User: The target is a type II toxin-antitoxin system death-on-curing family toxin from Archaea.

Target sequence: MWEKISVKDILSINQQFDRGSVVNKGSLEYALKQANQTKSWLKACALLVRAVLIDHVFEEGNKRTAAGIMVAFFEQQQLTYDPELVAKTITDILMKNITSITQIERRITHAIIR

Starting nanobody, numbered sequentially along the chain: EVQLVESGGGVVQPGGSLRLSCAASGFTSGVLVMYWYRQAAGIERELIASITVTGRIRYADSVKGRFTISRDNSENTMYLQMNSLRAEDTGLYYCVKEIFFGRYSIRLYYVWGQGTLVTVSS

Predicted structure:
Amino acid sequence: MWEKISVKDILSINQQFDRGSVVNKGSLEYALKQANQTKSWLKACALLVRAVLIDHVFEEGNKRTAAGIMVAFFEQQQLTYDPELVAKTITDILMKNITSITQIERRITHAIIR
Amino acid sequence: EVQLVESGGGVVQPGGSLRLSCAASGFTSGVLVMYWYRQAAGIERELIASITVTGRIRYADSVKGRFTISRDNSENTMYLQMNSLRAEDTGLYYCVKEIFFGRYSIRLYYVWGQGTLVTVSS
């Protein structure tokens, strides 16, 4: 079980880099609804990362916001991770246009250190 | 380049209080997590508190109920209020932040301060 994430939480992450200006509200709301329905924190993380990166939810800072989402979930789960691999994960998903949630989940786990 | 500077350390009697702060110099393009670590002589560094950009807070069991981490949202300044201090709290306290490299960069890394000394003794 993972602690639900709100619109406010996602906006606060983007506000580190920009103004929290949402240009695709529909995609953000849909992704949050799906994320909050699953018991899997990893699937929830993947759904939100995909929306922010692929659907361009924010006017600016989508890549950094997606990285911030990964970190927020890792910190909630008390996981140790490699910040460089977080960046690589975001870059790979975007550059390769990865839209499969299962594939995004696997790539997110590659940033975790055991 | 970002540098972190801790302040507020010093010598205090058991049961006393101190308030540490962590300021950043240089430009940062975003802070995702802020941490306080401490290191007593001969012991590995211990994560004692963290706060994320979404406001989630975690404490080590050894300080829970006595220490309070907080942040100033507008400037990304971090604080550690330490109450009911004990001799075993003596050590070097480090501020650590997970930040993005430069402007518009996706690369993340940890920045460590040089530490501020806290001594709890009679």
């Amino acid at each position: 079980m993972w602690e639900k994430i709100s619109v406010k939480d996602i906006l606060s992450i983007n506000q580190q880099f920009d103004r929290g200006s949402v240009v695709n509200k529909g995609s953000l709301e849909y992704a949050l609804k799906q994320a909050n329905q699953t018991k899997s924190w990893l699937k929830a993380c993947a759904l939100l990362v995909r929306a922010v990166l692929i659907d361009h939810v924010f006017e600016e800072g989508n890549k950094r916001t997606a990285a911030g989402i990964m970190v927020a979930f890792f910190e909630q789960q008390q996981l140790t991770y490699d910040p460089e691999l977080v960046a690589k994960t975001i870059t790979d998903i975007l550059m390769k246009n990865i839209t499969s949630i299962t594939q995004i989940e696997r790539r997110i786990t590659h940033a975790i250190i055991r | 380049e970002v540098q972190l500077v801790e302040s507020g350390g010093g010598v205090v009697q058991p049961g006393g209080s101190l308030r540490l702060s962590c300021a950043a110099s240089g430009f940062t393009s975003g802070v995702l997590v802020m941490y306080w670590y401490r290191q007593a002589a001969g012991i590995e560094r211990e994560l004692i508190a963290s706060i994320t950009v979404t406001g989630r807070i975690r404490y080590a069991d050894s300080v829970k109920g006595r220490f309070t981490i907080s942040r100033d949202n507008s400037e990304n300044t971090m604080y550690l209020q330490m109450n009911s201090l004990r001799a075993e709290d003596t050590g070097l306290y480090y501020c650590v932040k997970e930040i993005f490299f430069g402007r518009y960069s996706i690369r993340l890394y940890y920045v460590w301060g040089q530490g501020t000394l806290v001594t709890v003794s009679s």

Model: All structures and binding outcomes here are computed predictions, with no affinity measurements behind them.

User: What does R56S do in the nanobody's CDR2?

Model: It is predicted to be helpful, and this mutant becomes the working design. Arg56 lies against target Glu3 and Gln76, forming a salt bridge with Glu3, whereas Ser56 hydrogen-bonds to Glu3. Elsewhere, the backbone of binder Ser29 loses its hydrogen bond to target Arg64. The salt bridge appears dispensable, but these contacts do not explain the gain.

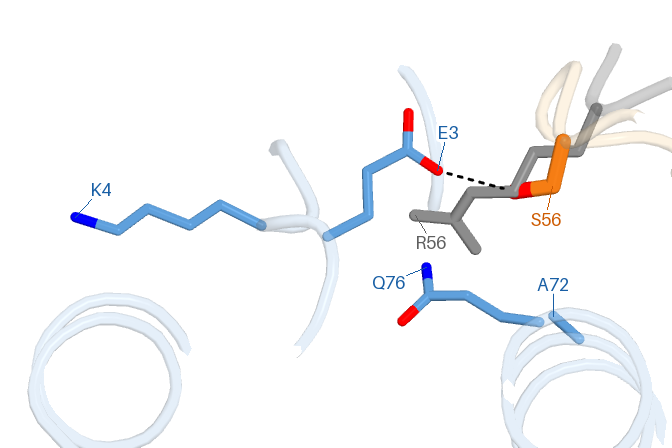
R56S near target Glu3 and Gln76, with the old side chain in gray, the new one in orange and target residues in blue. The close-ups each come from a single predicted structure, whose polar contacts are dashed; the text goes by what most predictions agree on, which may be fewer bonds.

User: What about R58N, in the same loop?

Model: The modelled interface deteriorates sharply, so Arg58 stays. In the working design it forms a salt bridge with target Glu75 and rests against target Gln78. With asparagine, the binder cannot be placed reliably. A shorter, neutral side chain probably lacks both the reach and the charge for this site.

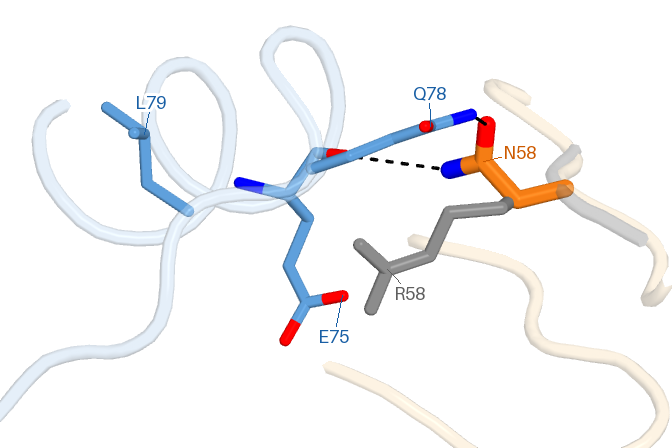
R58N with target Glu75, Gln78 and Leu79.

User: How does G30R in CDR1 fare?

Model: It is predicted to be very harmful and is dropped. Gly30 only grazes target Gln16 and Phe17, while Arg30 brings a positive charge close to target Arg64. Repulsion between the arginines is a likely cause, and a contact gained between binder Leu108 and target Pro83 does not compensate.

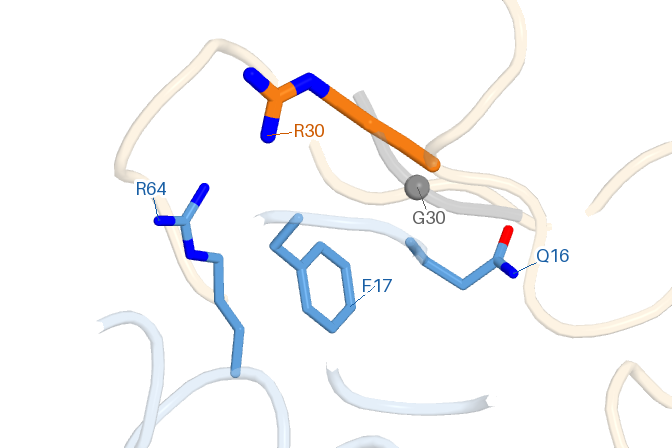
G30R with target Gln16, Phe17 and Arg64.

User: Back at position 58, what happens with R58L?

Model: This change is predicted to weaken binding greatly, and it is not kept. The mutant has no dependable pose, so its contacts cannot be read. Leucine offers a nonpolar surface but cannot replace the salt bridge to target Glu75. Together with the asparagine result, this suggests that the position needs arginine's length, its charge or both.

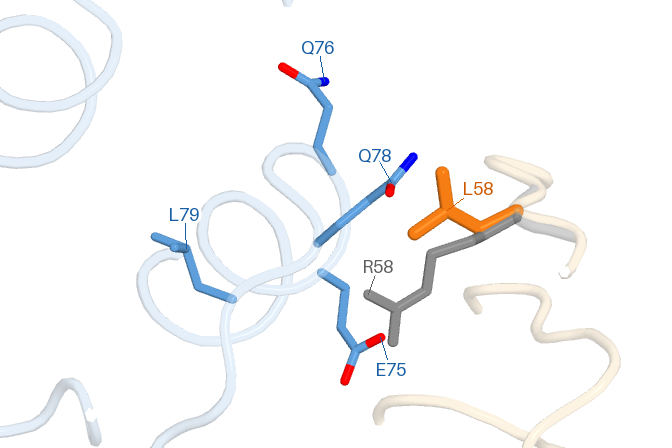
R58L laid onto the earlier design's pose, with target Glu75 and Gln78.

User: And L32R in CDR1?

Model: It is predicted to be strongly deleterious, so Leu32 remains. The leucine sits against Gly68 and Val71 on a target helix, where glycine's lack of a side chain leaves room for a close approach. The arginine mutant finds no convincing placement, plausibly because a long, charged group is costly to bury against that nonpolar patch.

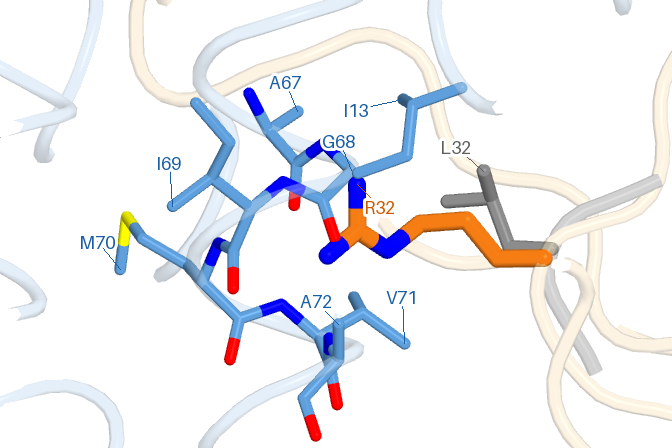
L32R laid onto the earlier design's pose, with target Ile13, Gly68 and Val71.

User: What does L32I do there?

Model: The modelled interface deteriorates badly, and the working design is unchanged. Again the pose is too uncertain to show what replaces the contacts with target Gly68 and Val71. Isoleucine matches leucine in size and is also nonpolar, but it branches closer to the backbone. The site therefore seems to depend on shape as well as hydrophobicity.

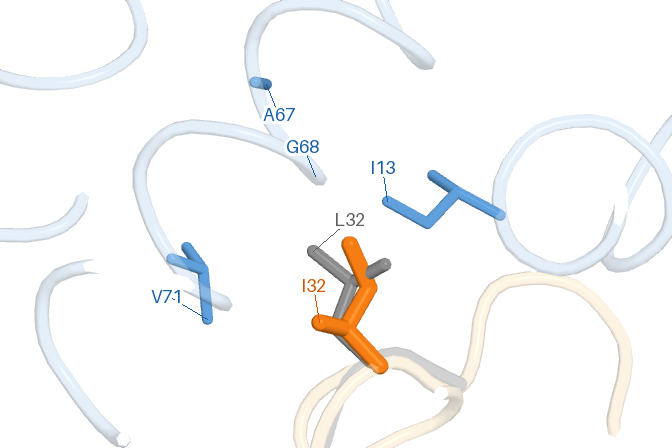
L32I laid onto the earlier design's pose, with target Ala67, Gly68 and Val71.

User: How about T54A in CDR2?

Model: Binding is predicted to weaken considerably, so the threonine stays. Thr54 fits against target Asp9 and Ile13, a helical turn apart, while Ala54 makes no consistent contact. The binder shifts on the target, and its Val31 backbone loses a hydrogen bond to target Gln16. Threonine's extra bulk may help hold the binder in register along this helix.

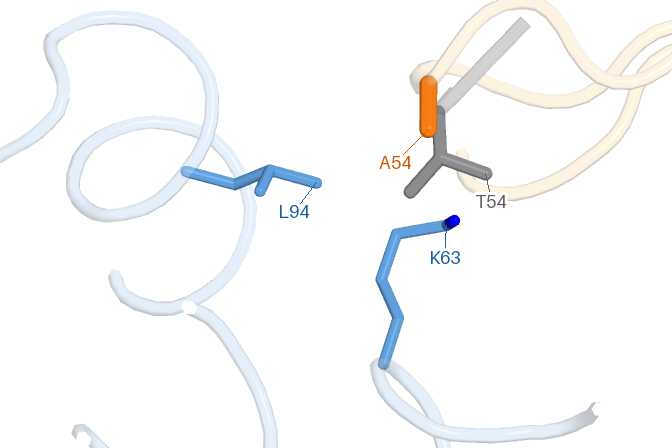
T54A with the old binder laid onto the new pose, showing target Lys63 and Leu94.

User: What is the outcome for G30Q?

Model: It is predicted to be harmful and is set aside. Gln30 brushes target Gln16 and Phe17, as glycine does, and also Arg64, but the backbone hydrogen bond from binder Val31 to target Gln16 disappears. Since glutamine is neutral, repulsion cannot account for both changes at this position. Glycine's small size or backbone freedom may suit the loop.

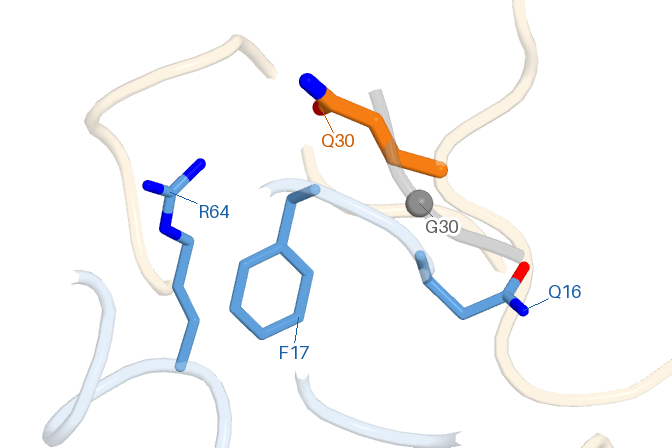
G30Q with target Gln16, Phe17 and Arg64.

User: Turning to CDR3, what does I106P do?

Model: It is predicted to be highly deleterious, and Ile106 is retained. Isoleucine nestles among target Lys63, Arg64, Ala87 and Ile90, whereas proline only skims Arg64 and Ala87. Binder Arg103 loses its backbone hydrogen bond to target Arg64, and their positive charges come close. Binder Tyr35 also stops packing against target Glu75.

New contacts do not make up for this, although binder Gly30 gains a backbone-to-backbone hydrogen bond with target Gln16 and binder Leu32 meets target Phe17. Proline's rigid ring may reshape CDR3 and disturb the wider fit.

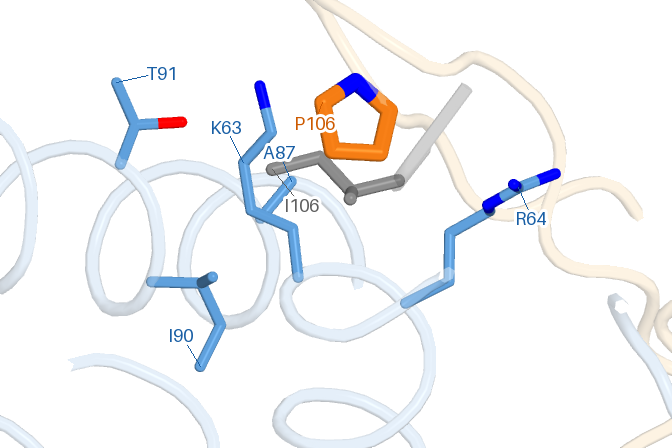
I106P with target Lys63, Arg64, Ala87 and Ile90.

User: What about V53T in CDR2?

Model: The modelled interface deteriorates severely, so the change is discarded. Val53 presses against target Ile13 and Gln16, but the threonine mutant has no trustworthy pose. The side chains are nearly the same shape, with a hydroxyl replacing a methyl, which suggests that polarity is poorly tolerated beside the target's isoleucine.

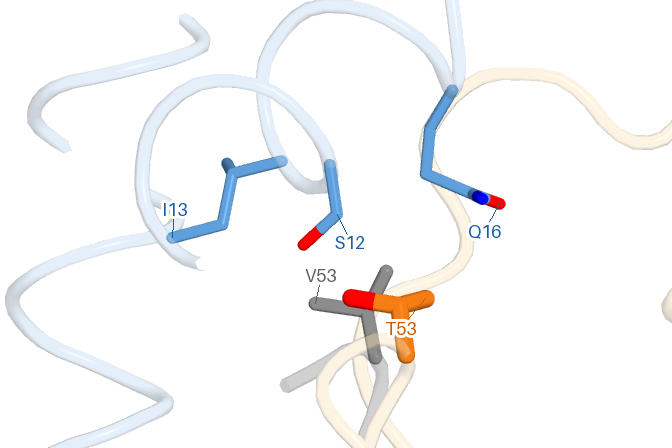
V53T laid onto the earlier design's pose, with target Ser12, Ile13 and Gln16.

User: How does R103H in CDR3 compare with the working design?

Model: It is predicted to weaken binding substantially and is not carried forward. The backbone of Arg103 hydrogen-bonds to target Arg64, which His103 hardly reaches. Binder Tyr104 gains a backbone hydrogen bond to target Lys63 and binder Leu108 meets target Pro83, while binder Arg107 loses its salt bridge to target Glu84. The loop seems to rearrange, so a side chain may matter even when its residue makes contact through the backbone.

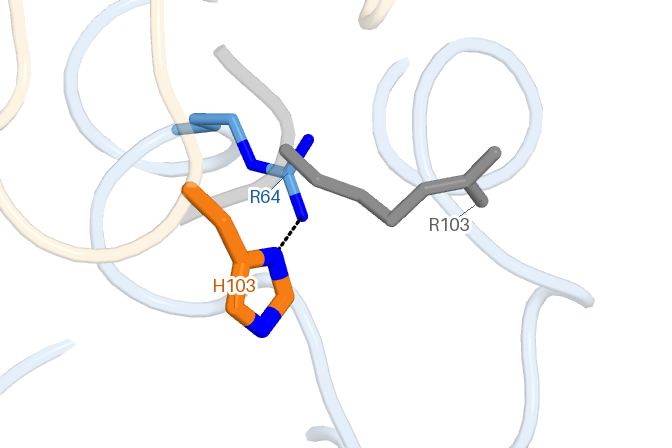
R103H with the old binder laid onto the new pose, showing target Arg64.

User: And F101K, in the same loop?

Model: This one is predicted to be beneficial, and it joins R56S in the working design. Phe101 has no persistent contact with the target, while Lys101 lightly touches target Glu84. Trading an unengaged aromatic ring for a positive charge near an acidic residue may help, though no salt bridge appears and so faint a contact is only a partial explanation.

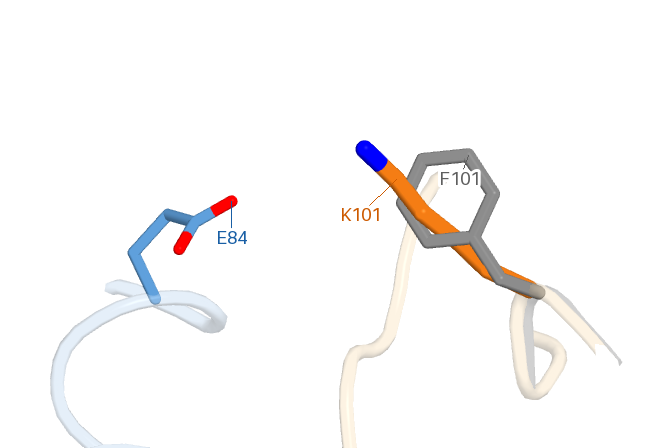
F101K with target Glu84.

User: What happens with E98L in CDR3?

Model: The modelled interface improves, and the working design takes on this change too. Glu98 contacts and hydrogen-bonds to target Tyr81, but its negative charge sits close to target Glu75. Leu98 gives up the hydrogen bond and settles against target Val71, Tyr81 and Pro83. Relief of repulsion and a better match to this largely nonpolar patch probably outweigh the lost bond.

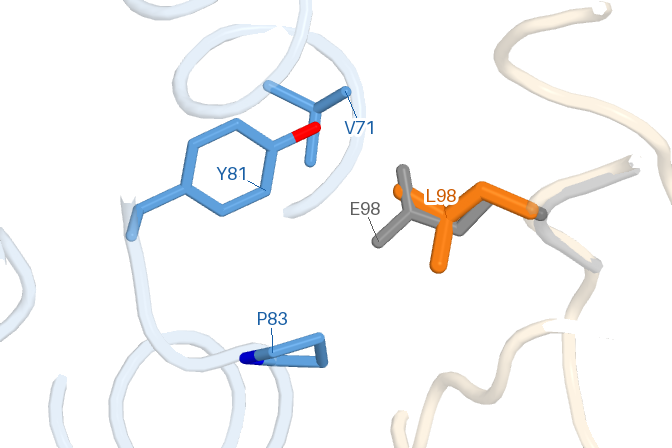
E98L with target Val71, Tyr81 and Pro83.

User: Returning to CDR2, what does S56L do?

Model: It is predicted to be neutral, so Ser56 stays. In the current working design the serine makes only glancing contact with target Glu3 and Gln76. Leucine rests more fully against Gln76, but extra packing at this spot apparently adds little.

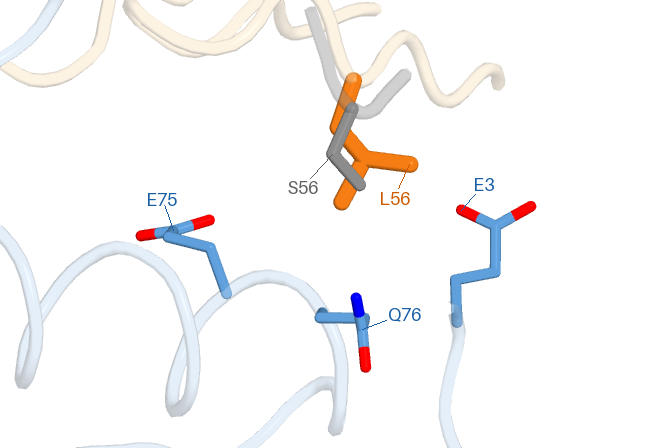
S56L with target Glu3, Glu75 and Gln76.

User: How about S50T, also in CDR2?

Model: The change is predicted to be harmless, but it brings no gain and is not adopted. Serine and threonine both just brush target Glu75, so the added methyl seems to find little to do. Binder Val53 loses its packing against target Ser12 without evident cost.

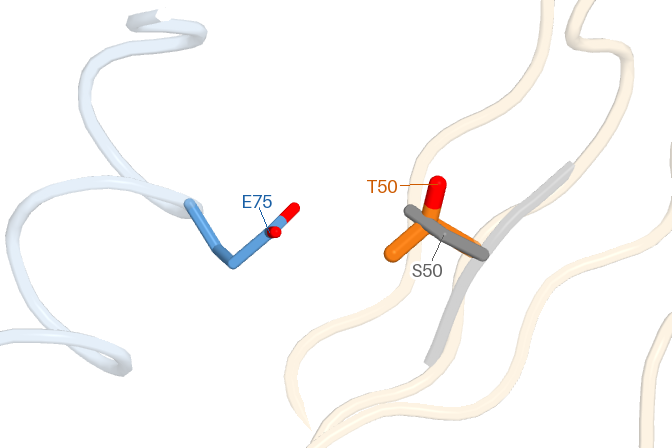
S50T with target Glu75.

User: What does I106N do in CDR3?

Model: Predicted binding is about the same, and the working design keeps Ile106. Like isoleucine, asparagine lies against target Lys63, Arg64 and Ala87. It loses target Ile90 but adds a hydrogen bond to the backbone of Ala87, perhaps an even trade. A polar residue is thus tolerated, which suggests that proline's problem is its shape or backbone constraint.

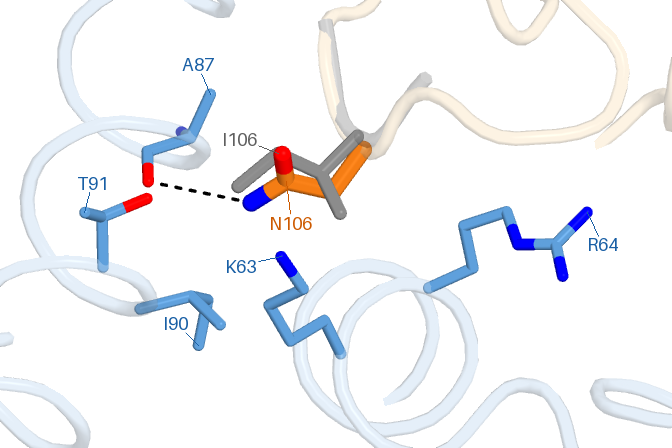
I106N with target Lys63, Arg64, Ala87 and Ile90.

User: And R107D, next to it?

Model: It is predicted to be neutral and is left out. The salt bridge from Arg107 to target Glu84 goes, and Asp107 only grazes target Ala87. Binder Val53 also loses its packing against target Ser12. That even a charge reversal makes so little difference suggests the salt bridge contributes little, as is common for ion pairs exposed to water.

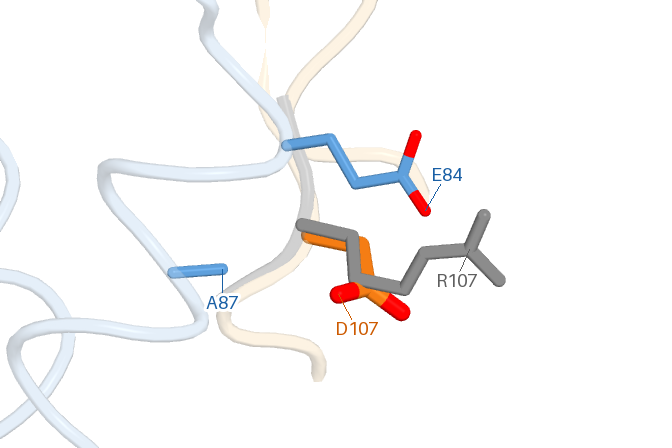
R107D with target Glu84 and Ala87.

User: What about S56N in CDR2?

Model: The modelled interface holds about level, so serine remains. Asn56 leans on target Gln76, in place of serine's faint contacts with that residue and target Glu3. Serine, leucine and asparagine fare alike, so the earlier benefit of R56S may come more from removing arginine than from anything particular to serine.

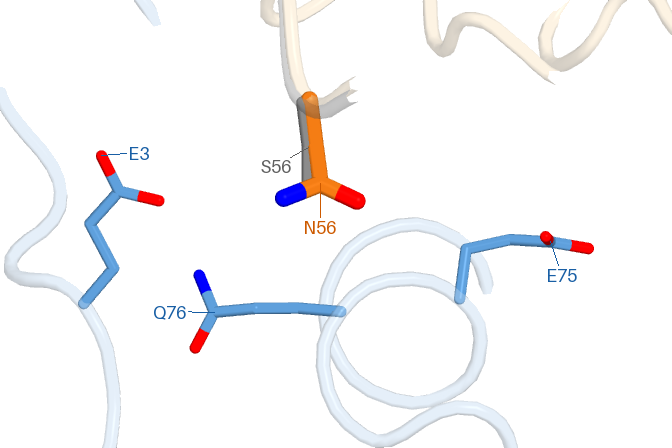
S56N with target Glu3, Glu75 and Gln76.

User: Which design is best overall, and what does this target want from a binder?

Model: The best of the series carries R56S, E98L and F101K. It is predicted to bind far better than the starting nanobody, and its interface is modelled with confidence.

Final sequence: EVQLVESGGGVVQPGGSLRLSCAASGFTSGVLVMYWYRQAAGIERELIASITVTGSIRYADSVKGRFTISRDNSENTMYLQMNSLRAEDTGLYYCVKLIFKGRYSIRLYYVWGQGTLVTVSS

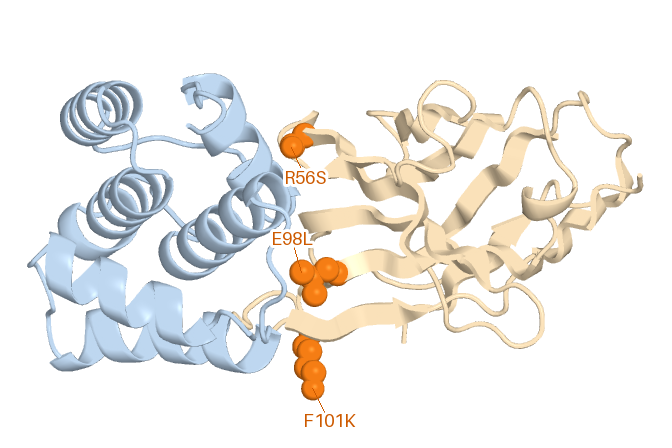
The whole final complex, with the target in pale blue, the binder in pale orange and the side chains that differ from the start as orange spheres.

The predictions favor closely fitted nonpolar side chains at key sites: Leu32 against target Gly68 and Val71, Val53 against target Ile13 and its neighbors, and Leu98 against target Val71, Tyr81 and Pro83. They also favor Thr54 beside target Asp9 and Ile13, glycine at binder position 30, and lysine over phenylalanine at 101. Arginine is preferred at 58, near target Glu75 and Gln78, although only the Gln78 contact persists in the final model, and at 103, whose backbone bonds to target Arg64. Binder Val33, Tyr35, Thr52, Phe100 and Tyr110 also line the interface, but no mutant tests them.

There is more latitude at binder positions 50, 56 and 107, and 106 accepts isoleucine or asparagine. The predictions disfavor like charges near target Arg64 or Glu75, and, in the binder, arginine or isoleucine at 32, a hydroxyl at 53, trimming 54 to alanine, shorter neutral residues at 58, histidine at 103 and proline at 106.